Side-chain swaps in a nanobody against a Microbispora EFTu/EF1A domain protein

The target was a translation elongation factor EFTu/EF1A C-terminal domain-containing protein from Microbispora.

Target sequence, possibly a single domain of the protein: MVAMTVRAKALITLYPPDKGGLTHELPFRTQSLVICAHTAREGRELDRPFQAAITADDEEPLVPGERLHVVTIATNDDDAADYLRPGLRFRLWCGHDVGNGIVSRRVI

Starting nanobody, numbered sequentially rather than by an antibody scheme: QVQLQESGGGLVQAGGSLRLSCAASEHLFSLLFNGWFRQAPGKEREFVAAISWSSGRTYYADSVKGRFTISRDNAKRTQYLQMSSLKPEDTAVYYCAAFDLRGPISGGPEQVYWGQGTQVTVSS

Structure prediction before any mutation:
């Protein structure tokens, strides 16, 4: 059985290089990033990392800086659905933190 | 005490137009992005549009591109969503939002602020 894929629409920003972000664009279809779902519970901040592919809806490169990118996130991590709910924040990581985002909605 | 306040919702026929307004406190109006989300009955809240104050760049969900236009009036600390060619599927509660995605999440409070919502109903 193939499709245990969890999909969501999200808004992301990649940090500018002078704030620790990438010094180059990512392709509009970026196959492997770690998403660290961010949550707070009883005054503690908790992370749940999972690997995902990210595709820009406008098929333009993902550019470091103050630009907002509307993207689709796809992952085979079964638990990700609990962490990809509308309004939740997350970090993007590929060897270091490179950006953050907000989940817009799930894709069914 | 209200930091984001929507207005301009109502009932409109399909094909019609409506302009939503969102007045914001100075603090929230200065966040990098101001925008709109919407929530139809029985569905999850979804992104509609956003505008960056630093660049003026606008962003739209695919479902509204070409029909909706977001803008800002800095003197009034107000953003507007001009909705045209409205369809029944645009029926929803529309929430204005202010948010800032610069820098890491850790070490700070939640940076997404929501208004109370305004109902838009599009009849056929």
């Amino acid at each position: 059985m193939v499709a245990m894929t969890v999909r969501a629409k999200a808004l992301i920003t990649l940090y500018p290089p002078d704030k620790g972000g990438l010094t180059h664009e990512l392709p509009f279809r970026t196959q492997s990033l770690v998403i660290c779902a961010h949550t707070a519970r009883e005054g503690r901040e908790l992370d749940r990392p999972f690997q995902a592919a990210i595709t820009a809806d406008d098929e333009e490169p993902l550019v470091p800086g103050e630009r907002l990118h509307v993207v689709t996130i796809a992952t085979n991590d079964d638990d990700a659905a609990d962490y990809l709910r509308p309004g939740l924040r997350f970090r993007l990581w590929c060897g270091h933190d490179v950006g953050n985002g907000i989940v817009s909605r799930r894709v069914i | 005490q209200v930091q984001l306040q929507e207005s301009g919702g109502g009932l409109v026929q399909a094909g019609g137009s409506l302009r939503l307004s969102c007045a914001a406190s100075e603090h929230l109006f200065s966040l990098l992005f101001n925008g709109w989300f919407r929530q139809a009955p029985g569905k999850e809240r979804e992104f509609v549009a956003a505008i960056s104050w630093s660049s003026g760049r606008t962003y739209y969900a695919d479902s509204v591109k070409g029909r909706f236009t977001i803008s800002r009036d800095n003197a009034k600390r107000t953003q507007y969503l001009q909705m045209s060619s409205l369809k029944p599927e645009d029926t929803a509660v529309y929430y204005c939002a202010a948010f800032d995605l610069r820098g890491p999440i850790s070490g700070g409070p939640e940076q997404v602020y929501w208004g109370q919502g305004t109902q838009v109903t599009v009849s056929s």

Every structure and outcome below came from computational prediction, and no binding was measured.

1. Bottom line on S106R: predicted binding was essentially unaffected. This CDR3 position made no lasting contact with the target as serine or as arginine, so the added charge apparently found no partner. The starting sequence remained the working design.

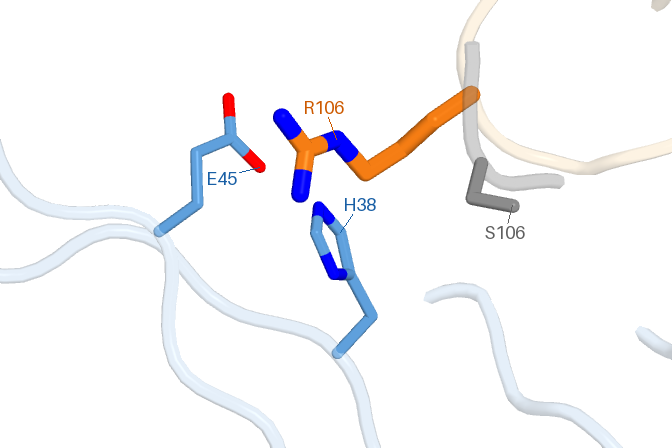
S106R near target H38 and E45, with the old side chain in gray, the new one in orange and target residues in blue. Throughout, dashed lines are the polar contacts of just the one model drawn; the description keeps to bonds found in a majority of the models.

2. The model placed R57S+F99Y far above the working design. In CDR2, R57 had rested against target R67, positive charge beside positive charge, and serine withdrew from that contact. In CDR3, F99 had touched target L11, L68 and I102, whereas tyrosine lay against R89 and I102. The whole pose shifted too: binder L32 gained target T13 and L68, F33 moved from target L68 to I102, and E44 lost a hydrogen bond to the backbone of target R106. Relief of charge repulsion and a better-seated ring are both plausible causes, but neither swap was tested alone. Both went into the working design.

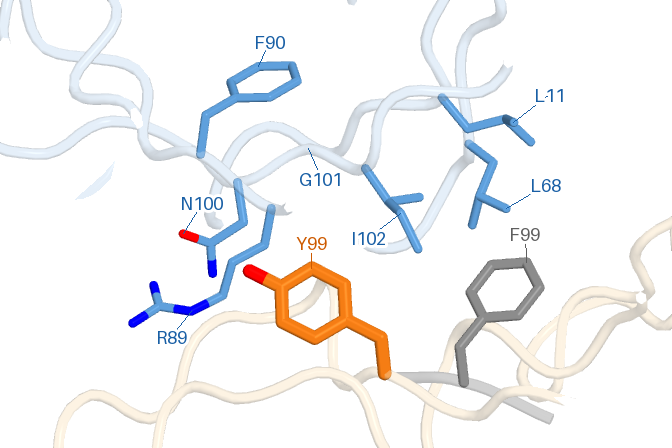
F99Y with target L11, L68, R89 and I102 among the residues drawn.

3. Seemingly, the E110L mutant's predicted affinity was far lower than the working design's. E110 in CDR3 had held target R89 through a salt bridge and a backbone hydrogen bond. Leucine cannot pair with that charge, and the model no longer placed the nanobody reliably. The glutamate, which may help position this end of the loop, was kept.

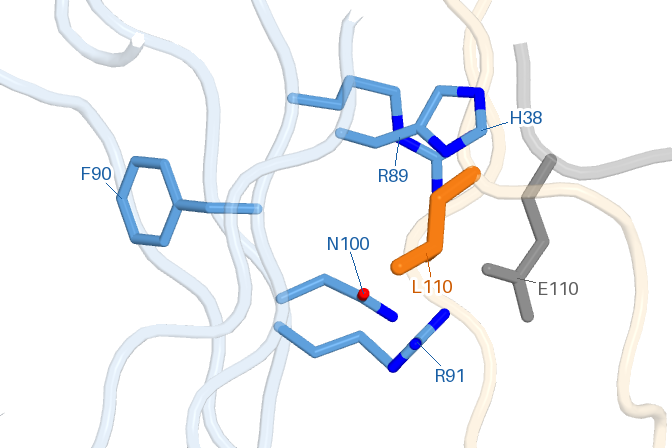
E110L beside target H38, R89, F90 and R91.

4. Bottom line on S52W+L101Y: much poorer predicted binding. Tryptophan at CDR2 position 52 kept serine's contact with target L68 and added T13. Tyrosine at CDR3 position 101 reached target T13 and Y15 but gave up leucine's contacts with L68, N100 and G101. Binder L32 also lost target T13 and L68. The rings may have crowded a patch that smaller residues already covered, though the blame could not be divided between them. Neither swap was retained.

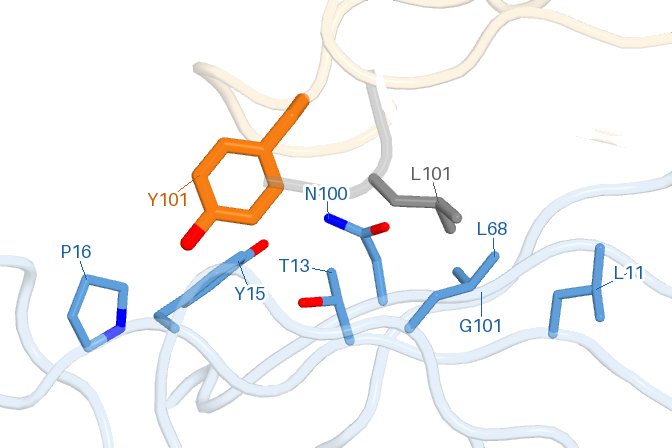
L101Y with target T13, Y15, L68, N100 and G101.

5. G103L came out far below the working design in the prediction. This CDR3 glycine had only grazed target Y15 and N100, yet with leucine there the model found no dependable binding arrangement. Glycine takes little room and allows backbone angles that other residues resist, and the loop may need either property. G103 stayed.

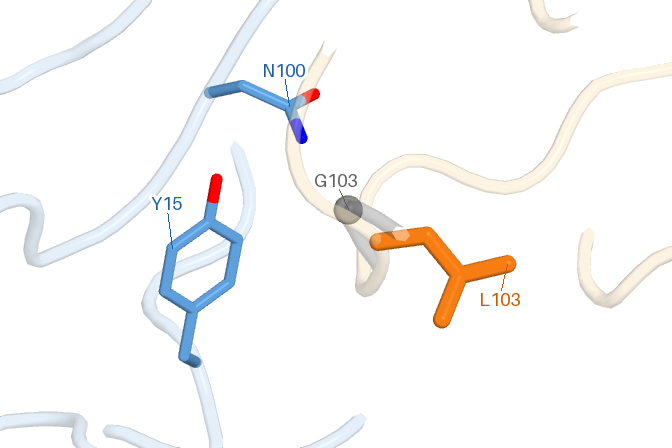
G103L next to target Y15 and N100.

6. The F33W+E110W mutant's computed affinity appeared far lower than the working design's. F33 in CDR1 had sat against target I102, and E110 had paired with target R89. With both replaced by tryptophan the pose was too uncertain to read new contacts from. Extra bulk at 33, the missing charge at 110 or both could have been responsible. The pair was discarded.

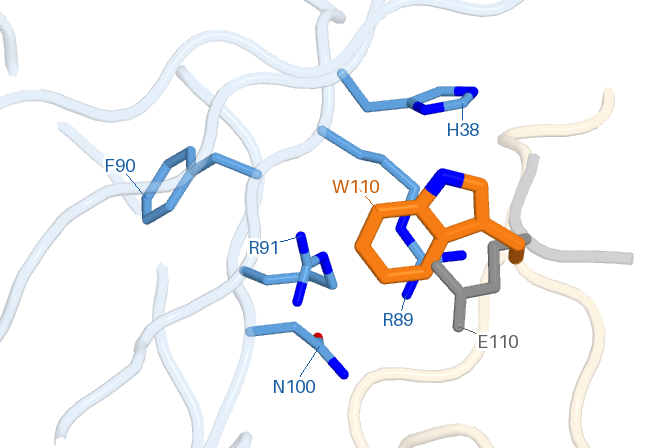
E110W near target H38, R89, F90 and R91.

7. For G103M, the bottom line was much poorer predicted binding. Methionine only brushed target Y15, R89 and N100, while binder I105 traded target K19 for H38 and Y59 lost target V70. A flexible side chain thus fared badly just as branched leucine had, which suggests that the loop's shape or close fit depends on glycine. The working design was unchanged.

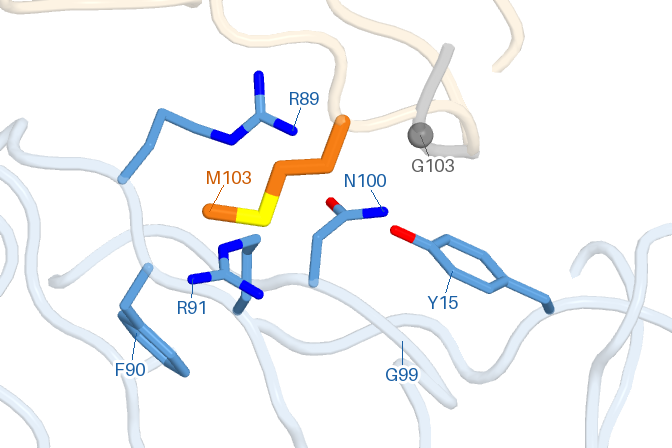
G103M with target Y15, R89 and N100 among the nearby residues.

8. Modelling put F33W, on its own, far below the working design. Phenylalanine had rested on target I102, and tryptophan left the nanobody without a well-defined pose. This swap was therefore enough to do serious damage without E110W. The larger indole probably does not fit where the phenyl ring sits, and F33 was kept.

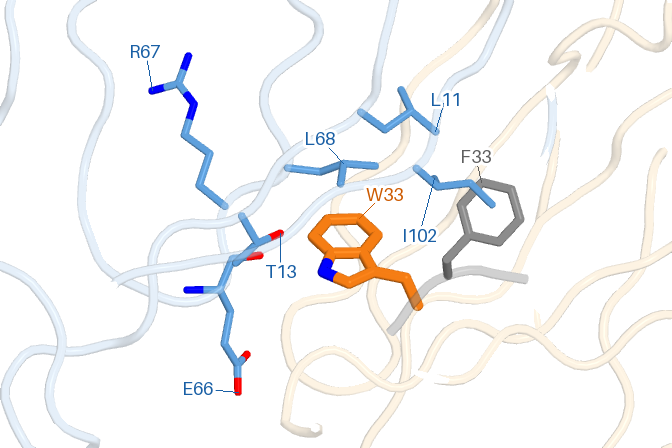
F33W with target L11, T13, L68 and I102.

9. The Y99L mutant's expected affinity was far lower than the working design's. Tyrosine had lain against target R89 and I102, but leucine lost R89 and hardly reached I102. Elsewhere, binder F37, Y59 and L101 lost target P86, V70 and L68, respectively. A flat ring can lie along an arginine while covering an aliphatic neighbor, so hydrophobicity alone was probably not enough here. Y99 stayed.

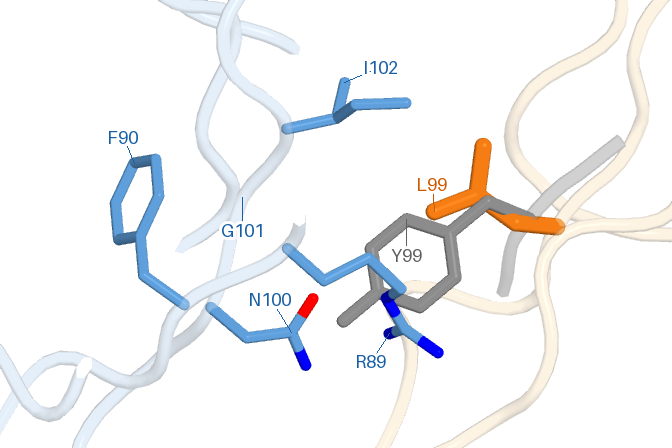
Y99L facing target R89, N100 and I102.

10. Bottom line on S52Y: predicted binding was much poorer. Serine had touched only target L68, and tyrosine spread across E66, R67 and L68. Binder P104 picked up target D97, but S54 lost target E66, Y59 lost L11 and F37 lost P86. The ring seems to have made its own contacts at its neighbors' expense, a reading that also fits the earlier mutant carrying S52W. Serine was retained.

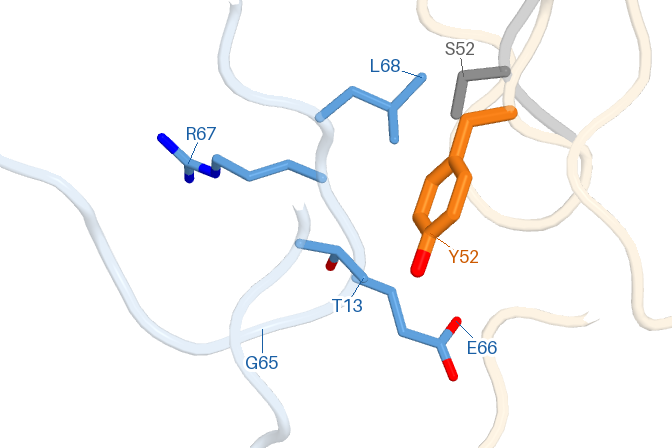
S52Y alongside target E66, R67 and L68.

11. The prediction ranked L32R far below the working design. This CDR1 leucine had nestled against target T13, E66 and L68. Although arginine could in principle pair with E66, the model could not settle on a pose for the mutant. A long, charged side chain likely suits this partly nonpolar spot less well than a compact hydrophobic one. L32 stayed.

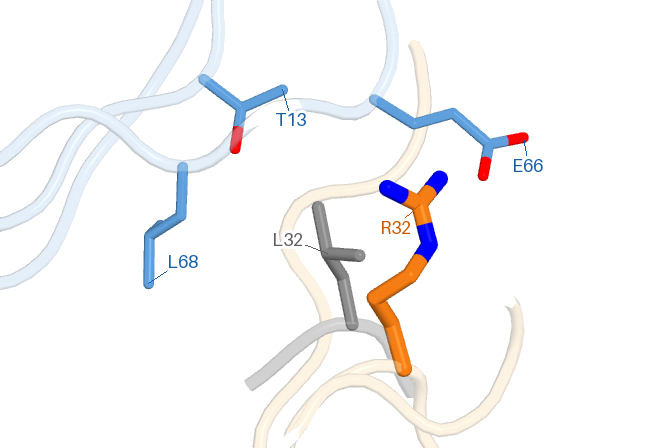
L32R with target T13, E66 and L68.

12. Seemingly, the L101M mutant's predicted affinity was higher than the working design's. Methionine kept leucine's contacts with target L68, N100 and G101 and added I12 and T13. Its longer, unbranched chain can probably follow the surface between these strands in a way that neither leucine nor a rigid tyrosine ring could. M101 joined the working design.

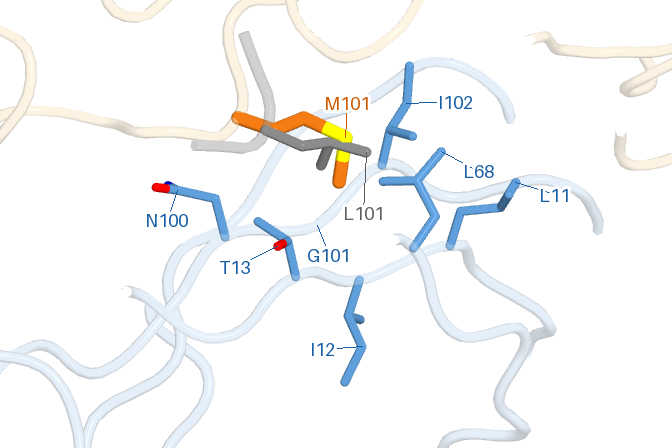
L101M among target I12, T13, L68, N100 and G101.

13. Bottom line on L31S: improved binding in the model. Neither leucine nor serine at this CDR1 position touched the target consistently, so the contacts did not explain the gain. An indirect effect on the loop carrying L32 and F33 is possible, but that is a guess. S31 was carried forward.

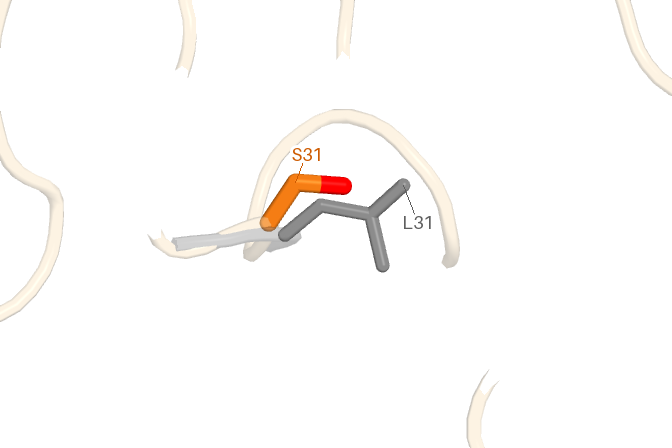
L31S, with no target residue close enough to be drawn.

14. I105V was computed to be about level with the working design. Both side chains at this CDR3 position leaned on target K19, so the extra carbon of isoleucine apparently added little. With no clear gain, I105 stayed.

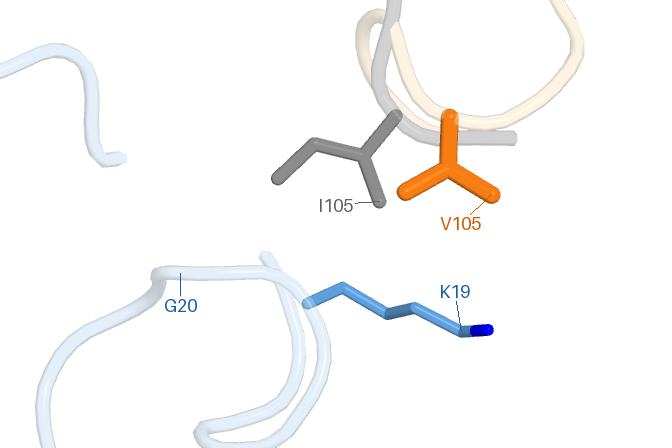
I105V beside target K19 and G20.

15. The M101L+E110L mutant's modelled affinity looked far lower than the working design's. Back as leucine, residue 101 only skimmed target T13, L68 and N100, and lost its backbone hydrogen bond to N100. E110 had by now been holding target R89 through a backbone hydrogen bond alone. Leucine there settled against target H38, R89, F90 and R91, and binder Q111 took up a backbone bond to R89. Meanwhile binder L32 lost target T13 and L68, and S52 lost L68. The new contacts may have drawn the nanobody off that patch. Earlier single swaps had favored both M101 and E110, so both changes probably hurt, and neither was kept.

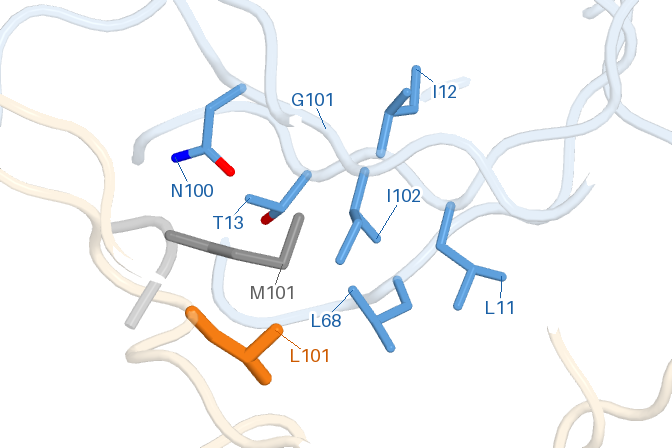
M101L with target I12, T13, L68, N100 and G101.

16. Bottom line on R102K: much poorer predicted binding, despite the conserved charge. This CDR3 arginine had lain against target E66 and formed a salt bridge with it, whereas lysine left E66 and only glanced off target Y15 and N100. Binder Y99 gained a hydrogen bond to target N100 and P104 reached Y15, but L32 and S52 lost target L68 and F33 lost L11. Arginine's reach and broad guanidinium group were probably needed to hold E66. R102 stayed.

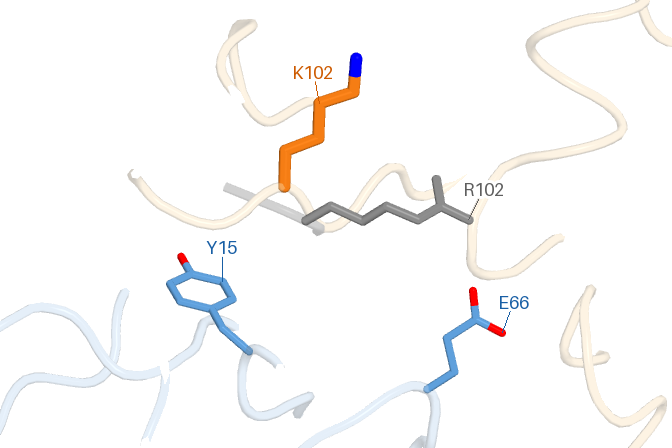
R102K near target Y15 and E66.

The best design overall was the one reached with mutant 13, carrying L31S+R57S+F99Y+L101M. It was predicted to bind far better than the starting nanobody, and its interface was modelled with confidence.

Final sequence: QVQLQESGGGLVQAGGSLRLSCAASEHLFSSLFNGWFRQAPGKEREFVAAISWSSGSTYYADSVKGRFTISRDNAKRTQYLQMSSLKPEDTAVYYCAAYDMRGPISGGPEQVYWGQGTQVTVSS

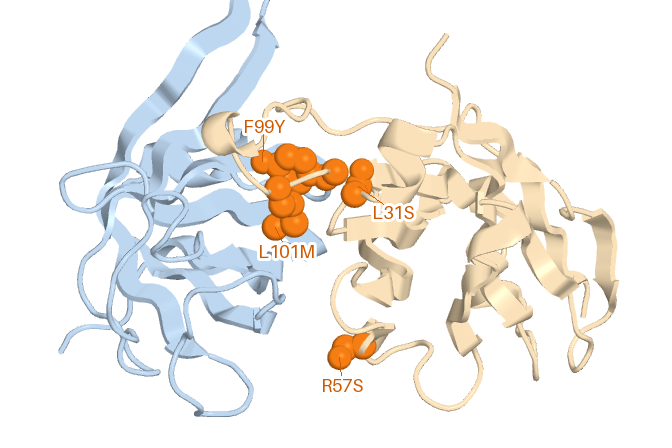
The final complex, with the target in pale blue, the nanobody in pale orange and the side chains that differ from the start as orange spheres.

For this target, the predictions favored snug, mostly hydrophobic coverage of the strand residues L11, T13 and I102 and the adjoining loop residue L68. On the binder, that meant leucine at 32, phenylalanine at 33, flexible methionine at 101 and tyrosine at 99, whose ring spanned target R89 and I102. Framework aromatics extended the surface, although none was varied: F37 and W114 lay near target G87, and F47 against target L11 and S104. Y59 in CDR2, also unvaried, covered target L11, L68 and V70.

The favored polar residues were arginine at 102, paired with target E66, and glutamate at 110, beside target R89, although only its backbone bond persisted in the final model. Binder E44 kept an untested salt bridge with target R106. Small residues did best at 52 (serine) and 103 (glycine). Serine was also preferred at 31, for unclear reasons, and at 57, where it removed a positive charge beside target R67 but was only tested together with F99Y. Positions 105 and 106 tolerated the single swap tried at each.

The predictions argued against larger rings at 33, an aromatic at 52, bulky side chains at 103, arginine at 32, leucine at 99 or 110, and lysine as a stand-in for R102. Extra contacts at a swapped position tended to be a poor trade when neighboring binder residues lost their hold on the target patch around L11, T13 and L68.